Engineer: The target is a transposase IS200-like domain-containing protein from the Bacteroidota/Chlorobiota group.

Target sequence: MHLVREGALAVVSGLSRLIHHTVHPAYTCFPIISQGAIMMSSVGIHLLILSEQTSASFPVQSAEMVHSELRRCCVRRNSVLHASHVLADHMHVLIETEAEDQASEIIADIVATIQKTFRITSRNIVFQDGIHVTLLPPWHLDILSAFVENQDSYHVKYTVSEELERVFLPGLPIPSAAAS

Starting minibinder: QKIYIPKNFAKENKGEYFPAIIKRAKELIDLLDKYESGEIELSESELQKIINELEELEETYEMIASL

Co-folded model of the target and the binder:
């Protein structure tokens, strides 16, 4: 127990120059951000869903309904919807889950929810094959949430193809400390 | 499935990535402080997960800083 604490303090000392000019145990206390569960192994999931070239435009006016339905979907899967944004030719969904081993099932439920919601208002929406999926560390979620909320500004300058290359590819893998 | 960071985006947006990493590290340190004071209980496996994530955060910080 005390050796684990000493290992944490060594890592903190490496980072603490960047957080504070002086390191003090009482000063490094932070607000609690999580209740009821210790979120040690959560993962972010980002989806980029593109329309086919022959598809009708995504119904941007349905974005609030889509977000509401996605929130309900995420609650059923013990997951958190962080952001969603609907554009005419693509959309973003950003979630967090403790159940990485269920990621494919969660993604399928999200896609089905979107398709069902779009069918209410439109007749010719077709998704491209292959949803673009990125798994992310939980701390990345705030960064991507801001990006997803600013999509209209981003696409003044960049196409969705450029977005894929500039933002989502290539990936830099996170080192794992888990035993092999 | 592996967990990734978008490399080119990180290189262009270090000012957003470093504060996010530091914020997460601060949150994990707060949990360890509360455990040590007795305010919360953590299992050995939960403690080890916290330490592992702190190590991953430090390595990630260094990787991004070198971009």
């Amino acid at each position: 127990m005390h050796l684990v604490r000493e290992g944490a303090l060594a890592v903190v000392s490496g980072l603490s120059r960047l957080i504070h000019h002086t390191v003090h145990p009482a000063y490094t206390c932070f607000p609690i951000i999580s209740q009821g569960a210790i979120m040690m192994s959560s993962v972010g999931i980002h989806l980029l869903i593109l329309s086919e070239q022959t598809s009708a435009s995504f119904p941007v006016q349905s974005a609030e309904m889509v977000h509401s339905e996605l929130r309900r979907c995420c609650v059923r899967r013990n997951s958190v919807l962080h952001a969603s944004h609907v554009l005419a030719d693509h959309m973003h969904v950003l979630i967090e889950t403790e159940a990485e081993d269920q990621a494919s099932e969660i993604i399928a439920d999200i896609v089905a929810t979107i398709q069902k919601t779009f069918r209410i208002t439109s007749r010719n929406i077709v998704f491209q094959d292959g949803i673009h999926v990125t798994l992310l560390p939980p701390w990345h979620l705030d960064i991507l949430s801001a990006f997803v909320e600013n999509q209209d500004s981003y696409h003044v300058k960049y196409t969705v193809s450029e977005e894929l290359e500039r933002v989502f590819l290539p990936g830099l893998p996170i080192p794992s400390a888990a035993a092999s | 499935q592996k967990i990734y960071i978008p490399k080119n985006f990180a290189k262009e947006n270090k000012g957003e990535y470093f504060p996010a990493i530091i914020k997460r590290a601060k949150e994990l340190i707060d949990l360890l402080d509360k455990y040590e004071s007795g305010e919360i209980e953590l299992s050995e496996s939960e403690l080890q997960k916290i330490i592992n994530e702190l190590e991953e955060l430090e390595e990630t910080y260094e990787m991004i800083a070198s971009l």

Analyst: All structures and binding effects here are computed estimates that only experiments could confirm.

Engineer: The first round is p.Pro6Asn, in the binder's opening loop. The proline rests against the target's His140, Val167 and Phe168. What happens?

Analyst: Predicted binding is unchanged, so the starting design remains the reference, our best so far. Asn6 keeps Val167 and hydrogen-bonds to the backbone of target Leu169, but binder Lys7 loses its backbone bond to target Pro170. Gain and loss may cancel.

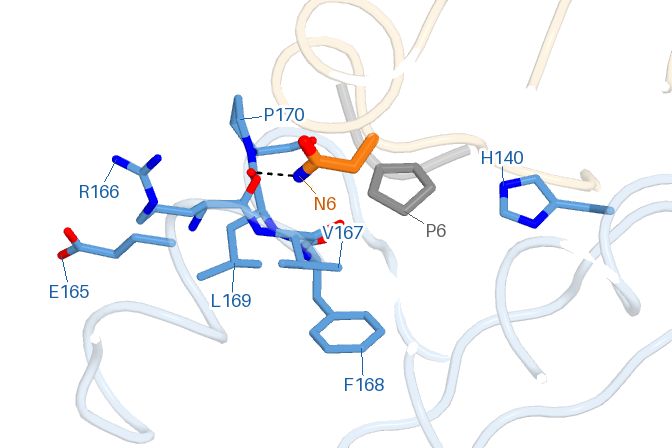
p.Pro6Asn near target His140, Val167 and Leu169, with the old side chain gray, the new one orange and target residues blue. These views use one predicted model apiece and draw its polar contacts as dashes; a bond that most other predictions lack is treated as absent in the text.

Engineer: What about p.Tyr4Pro? This loop tyrosine lies along target Gly171, Leu172 and Pro173, and its backbone bonds to Leu135.

Analyst: It reduces predicted binding and is dropped. The binder shifts, Pro4 only grazes target Leu169, and binder Ile3 loses target Val43 and Ile174. Proline has no amide hydrogen and restricts the backbone, which probably disrupts the loop's fit.

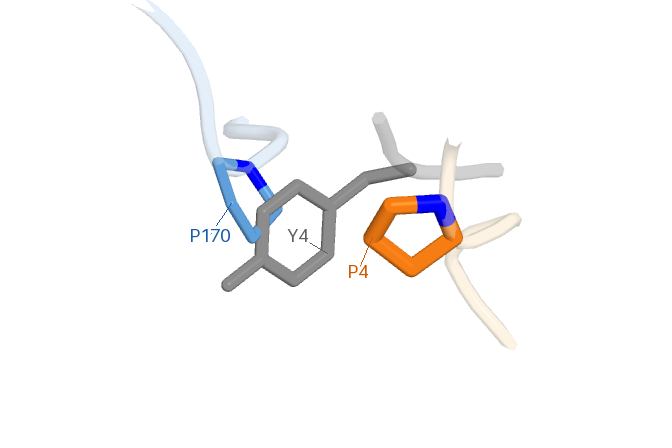
p.Tyr4Pro near target Pro170, with the old binder laid onto the new pose.

Engineer: Next is p.Gln1Lys, at the binder's tip, where glutamine touches target Leu135.

Analyst: The reference stays, with predicted binding unchanged. Lysine touches the same leucine, and its charge apparently adds little.

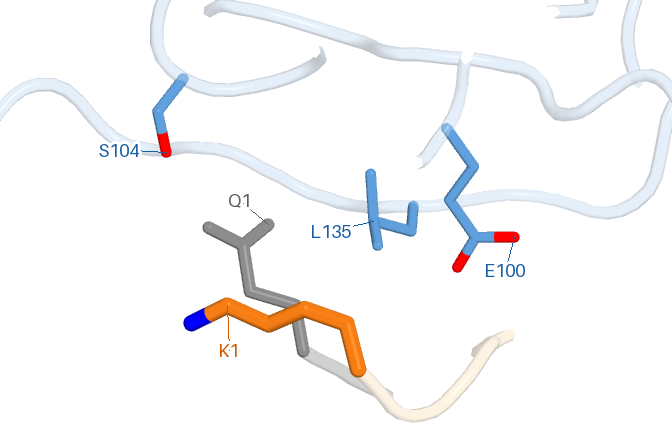
p.Gln1Lys with target Glu100, Ser104 and Leu135.

Engineer: And p.Ile22Tyr + p.Lys26Leu, in the first helix? Ile22 sits against target Ile19, which Lys26 just brushes.

Analyst: Predicted binding is unchanged, and neither is kept. Tyr22 retains Ile19 and reaches target Tyr27, which Leu26 skims. Binder Lys7 and Leu67 also pick up target Leu172, and Leu31 meets target Met40. The contacts don't explain why these additions bring no benefit.

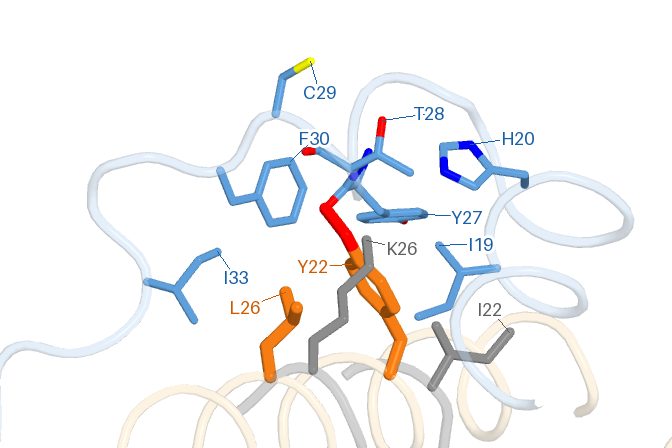
p.Ile22Tyr + p.Lys26Leu near target Ile19 and Tyr27.

Engineer: How does p.Ile22Phe fare, replacing that same isoleucine beside target Ile19?

Analyst: It too leaves predicted binding unchanged and is set aside. Phe22 keeps Ile19, while binder Ile3 loses target Val43. Position 22 seems to tolerate rings without profiting from them.

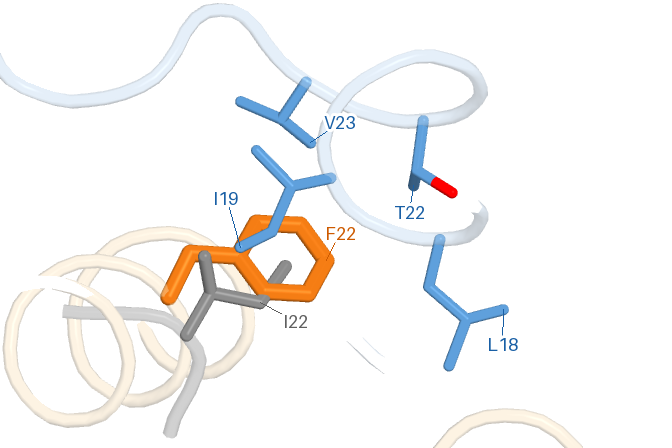
p.Ile22Phe with target Leu18, Ile19, Thr22 and Val23.

Engineer: Then p.Ile3Phe. This loop isoleucine nestles among target Val43, Leu135, Leu136, Pro137 and Ile174, with a backbone bond to Ile174.

Analyst: Predicted binding is improved, and this becomes the reference. Phe3 has the same partners and the same bond, so the larger ring probably fills this hydrophobic patch more completely.

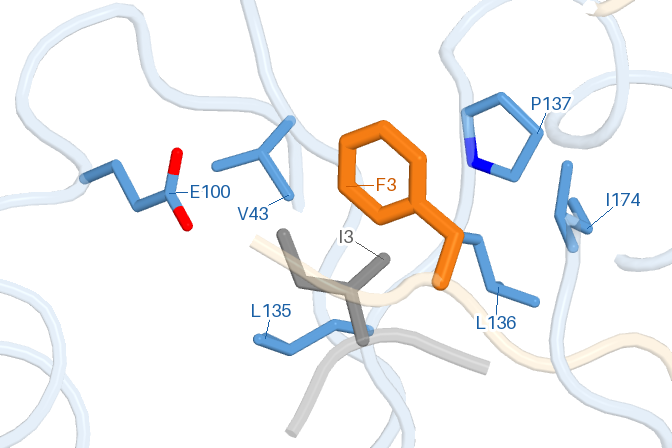
p.Ile3Phe among target Val43, Leu135, Leu136, Pro137 and Ile174.

Engineer: What of p.Arg24Tyr + p.Asp33Glu, both in the first helix? Arg24 leans on target Trp139, while Asp33 has no lasting contact with the target.

Analyst: The pair improves predicted binding, and both carry forward. Tyr24 covers target Pro138 as well as Trp139, and Glu33 still has no steady partner. Binder Glu56 gains contact with target Ala177, although Tyr4 loses its bond to target Leu135 and Asn8 lets go of target Glu165 and Arg166. An aromatic ring plausibly suits that proline and tryptophan surface, but neither substitution is tested alone.

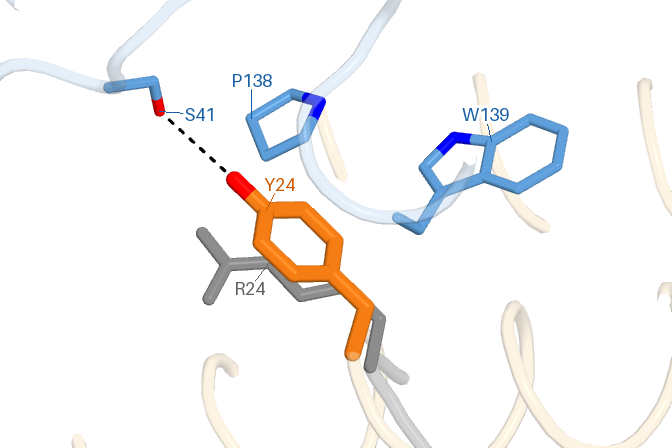
p.Arg24Tyr with target Ser41, Pro138 and Trp139.

Engineer: Now p.Tyr4Phe, removing the hydroxyl from the ring that lies along target Gly171, Leu172 and Pro173.

Analyst: With predicted binding unchanged, tyrosine stays. Phe4 contacts target Thr134 instead, and binder Asn52 and Glu56 lose target Ala177. The ring's original contacts look dispensable, which suggests that proline's problem here is its backbone.

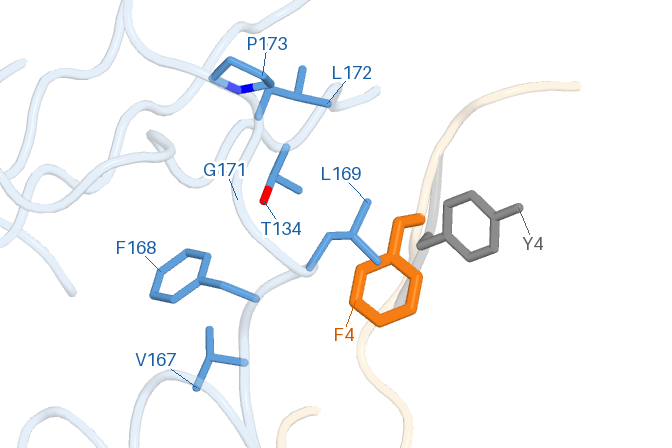
p.Tyr4Phe with target Thr134, Gly171, Leu172 and Pro173.

Engineer: And p.Tyr35Phe, late in the first helix? In the reference, this tyrosine makes no consistent target contact.

Analyst: Predicted binding is unchanged, so it isn't adopted. Phe35 only brushes target Met1 and Arg5, probably too lightly to matter.

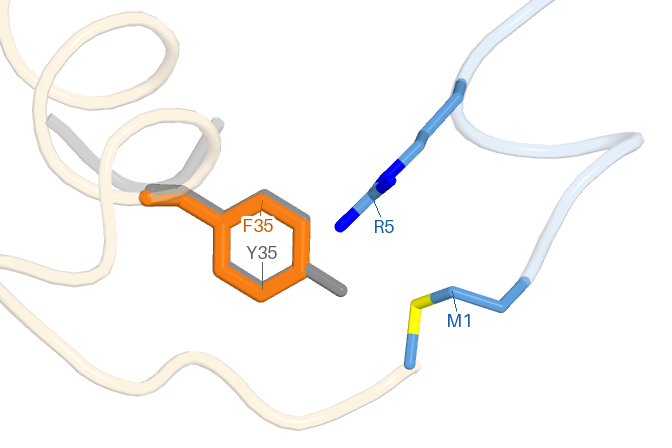
p.Tyr35Phe near target Met1 and Arg5, with the old binder laid onto the new pose.

Engineer: Next, p.Ala20Trp + p.Glu36Gln, in the same helix. Ala20 sits against target Ile143, while Glu36 forms a salt bridge with target Arg5 and a hydrogen bond to target Thr22.

Analyst: Predicted binding is sharply reduced, and both are discarded. The binder can't be placed reliably, so there are no new contacts to read. Tryptophan may be too bulky for alanine's space, and glutamine lacks the charge for a salt bridge. Either or both could be responsible.

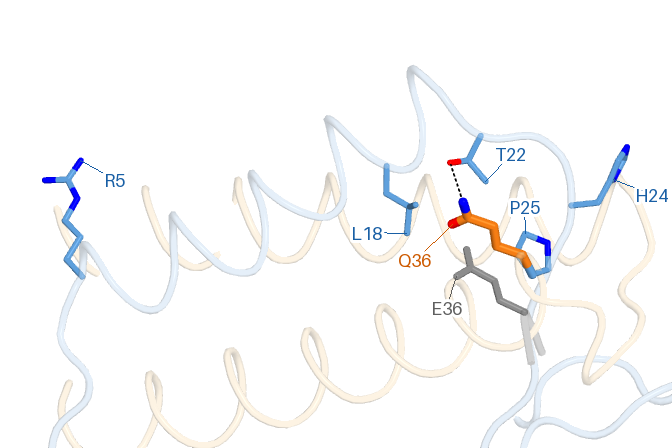
p.Glu36Gln with target Arg5, Leu18 and Thr22.

Engineer: What does p.Pro6Asn do in the current reference, where the proline touches only target Val167?

Analyst: This time predicted binding is improved, giving a new reference. Asn6 hydrogen-bonds to the target backbone at Glu165 and Leu169 and contacts Arg166 and Val167. Binder Ile5 gains a backbone bond to target Gly171, and Tyr4 trades Gly171 for Pro170. The intervening substitutions may have left proline less to contribute and positioned the loop to use asparagine's amide.

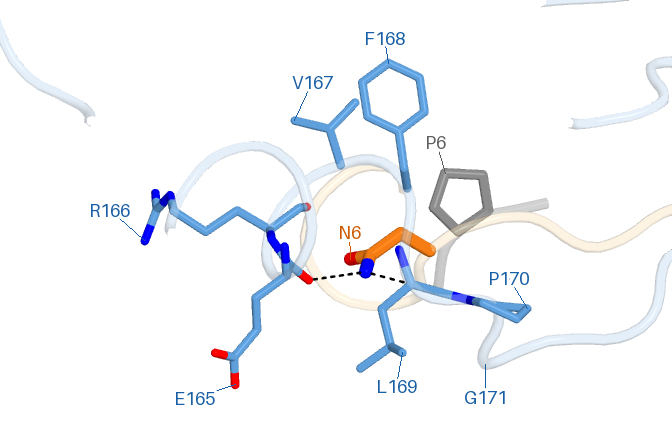
p.Pro6Asn beside the target stretch from Glu165 to Gly171.

Engineer: How about p.Tyr17Asn + p.Tyr24Met, in the first helix? Tyr17 contacts target Trp139, His140 and Ile143 and hydrogen-bonds to His140. Tyr24 covers target Pro138 and Trp139.

Analyst: Together they greatly reduce predicted binding, so both tyrosines stay. No trustworthy arrangement of the complex emerges. Stripping the rings from around Trp139 likely removes a central anchor, though their separate contributions are unknown.

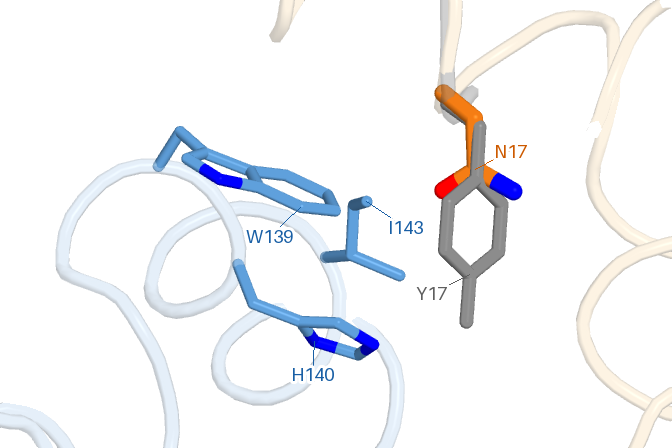
p.Tyr17Asn with target Trp139, His140 and Ile143, the variant laid onto the earlier design's pose.

Engineer: Then p.Phe3Tyr + p.Asn52Asp. Phe3 occupies the hydrophobic patch around target Val43 and Ile174, and Asn52, in the second helix, touches target Ala177.

Analyst: The reference holds, as predicted binding is unchanged. Both new residues keep their predecessors' contacts. The added hydroxyl and charge seem tolerated, with no new polar partners.

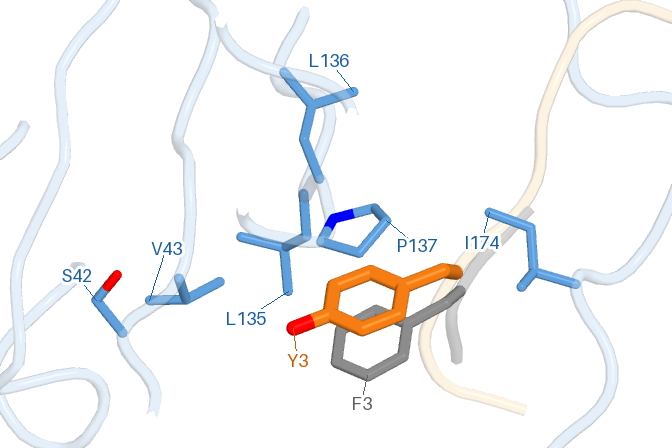
p.Phe3Tyr among target Val43, Leu135, Leu136, Pro137 and Ile174.

Engineer: What about p.Ile5Trp? This loop isoleucine touches target Leu172 and Ile174, and its backbone bonds to Gly171 and Leu172.

Analyst: Predicted binding is reduced, and isoleucine is retained. The binder moves, and Trp5 lies against target Pro137, Trp139 and His140, without the old backbone bonds. Binder Phe3 loses target Ile174 and Tyr4 loses target Leu172, despite some gains elsewhere. The bulky ring probably pries the binder's loop away from the target's tail.

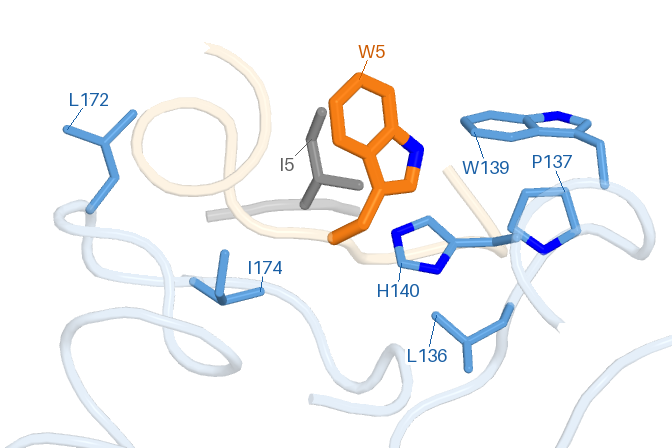
p.Ile5Trp with target Pro137, Trp139, His140, Leu172 and Ile174.

Engineer: And p.Asn6Pro + p.Met63Lys? Asn6 bonds to the target backbone at Glu165 and Leu169, while Met63, in the second helix, rests on target Leu172 and Pro175.

Analyst: The pair is rejected, with predicted binding strongly reduced. In a shifted pose, Pro6 touches target His140 and Val167 but lacks asparagine's bonds, and Lys63 swaps methionine's nonpolar contacts for a bond to the backbone of target Pro173. Binder Ile5 loses its bond to target Gly171, and Phe9 loses target Ile143. Restoring proline undoes an earlier gain, and a charge on that hydrophobic surface may add to the cost.

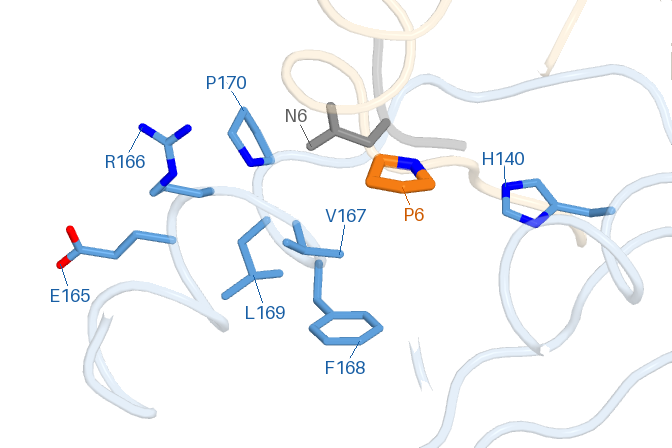
p.Asn6Pro with target His140 and the stretch from Glu165 to Pro170.

Engineer: Which design comes out best overall?

Analyst: The one carrying p.Ile3Phe + p.Pro6Asn + p.Arg24Tyr + p.Asp33Glu. Its predicted binding is greatly improved over the start, and its interface is modelled with confidence.

Final minibinder: QKFYINKNFAKENKGEYFPAIIKYAKELIDLLEKYESGEIELSESELQKIINELEELEETYEMIASL

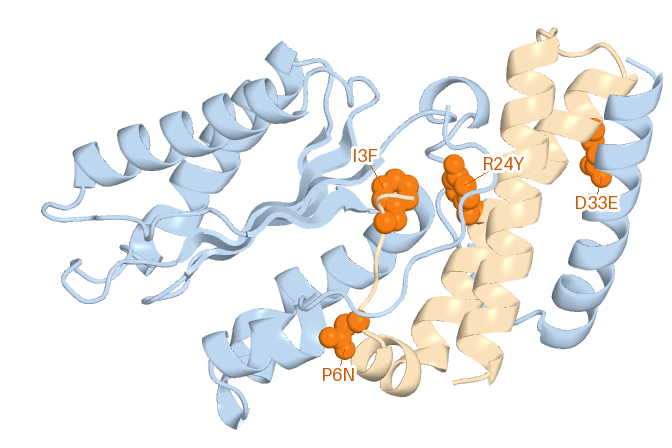
The final complex, with the target pale blue, the binder pale orange and side chains that differ from the start as orange spheres.

Engineer: So what does this target want from a binder?

Analyst: The predictions favor an opening loop that follows the target's tail through backbone hydrogen bonds. It does best with an aromatic residue at position 3 for the patch around target Val43 and Ile174, isoleucine at 5 and, given the other retained substitutions, asparagine at 6.

In the helices, they favor tyrosines at 17 and 24 around target Trp139, a small residue at 20, an acid at 36 and nonpolar methionine at 63, though that evidence comes from paired substitutions. Binder Phe9 against target Ile143, Phe147 and Val167, and the Glu12 salt bridge to target Arg166, also support the modelled interface but are untested. Positions 1, 22 and 35 tolerate the changes tried. The predictions argue against proline at 4, tryptophan at 5 and removing the tyrosines around Trp139 together.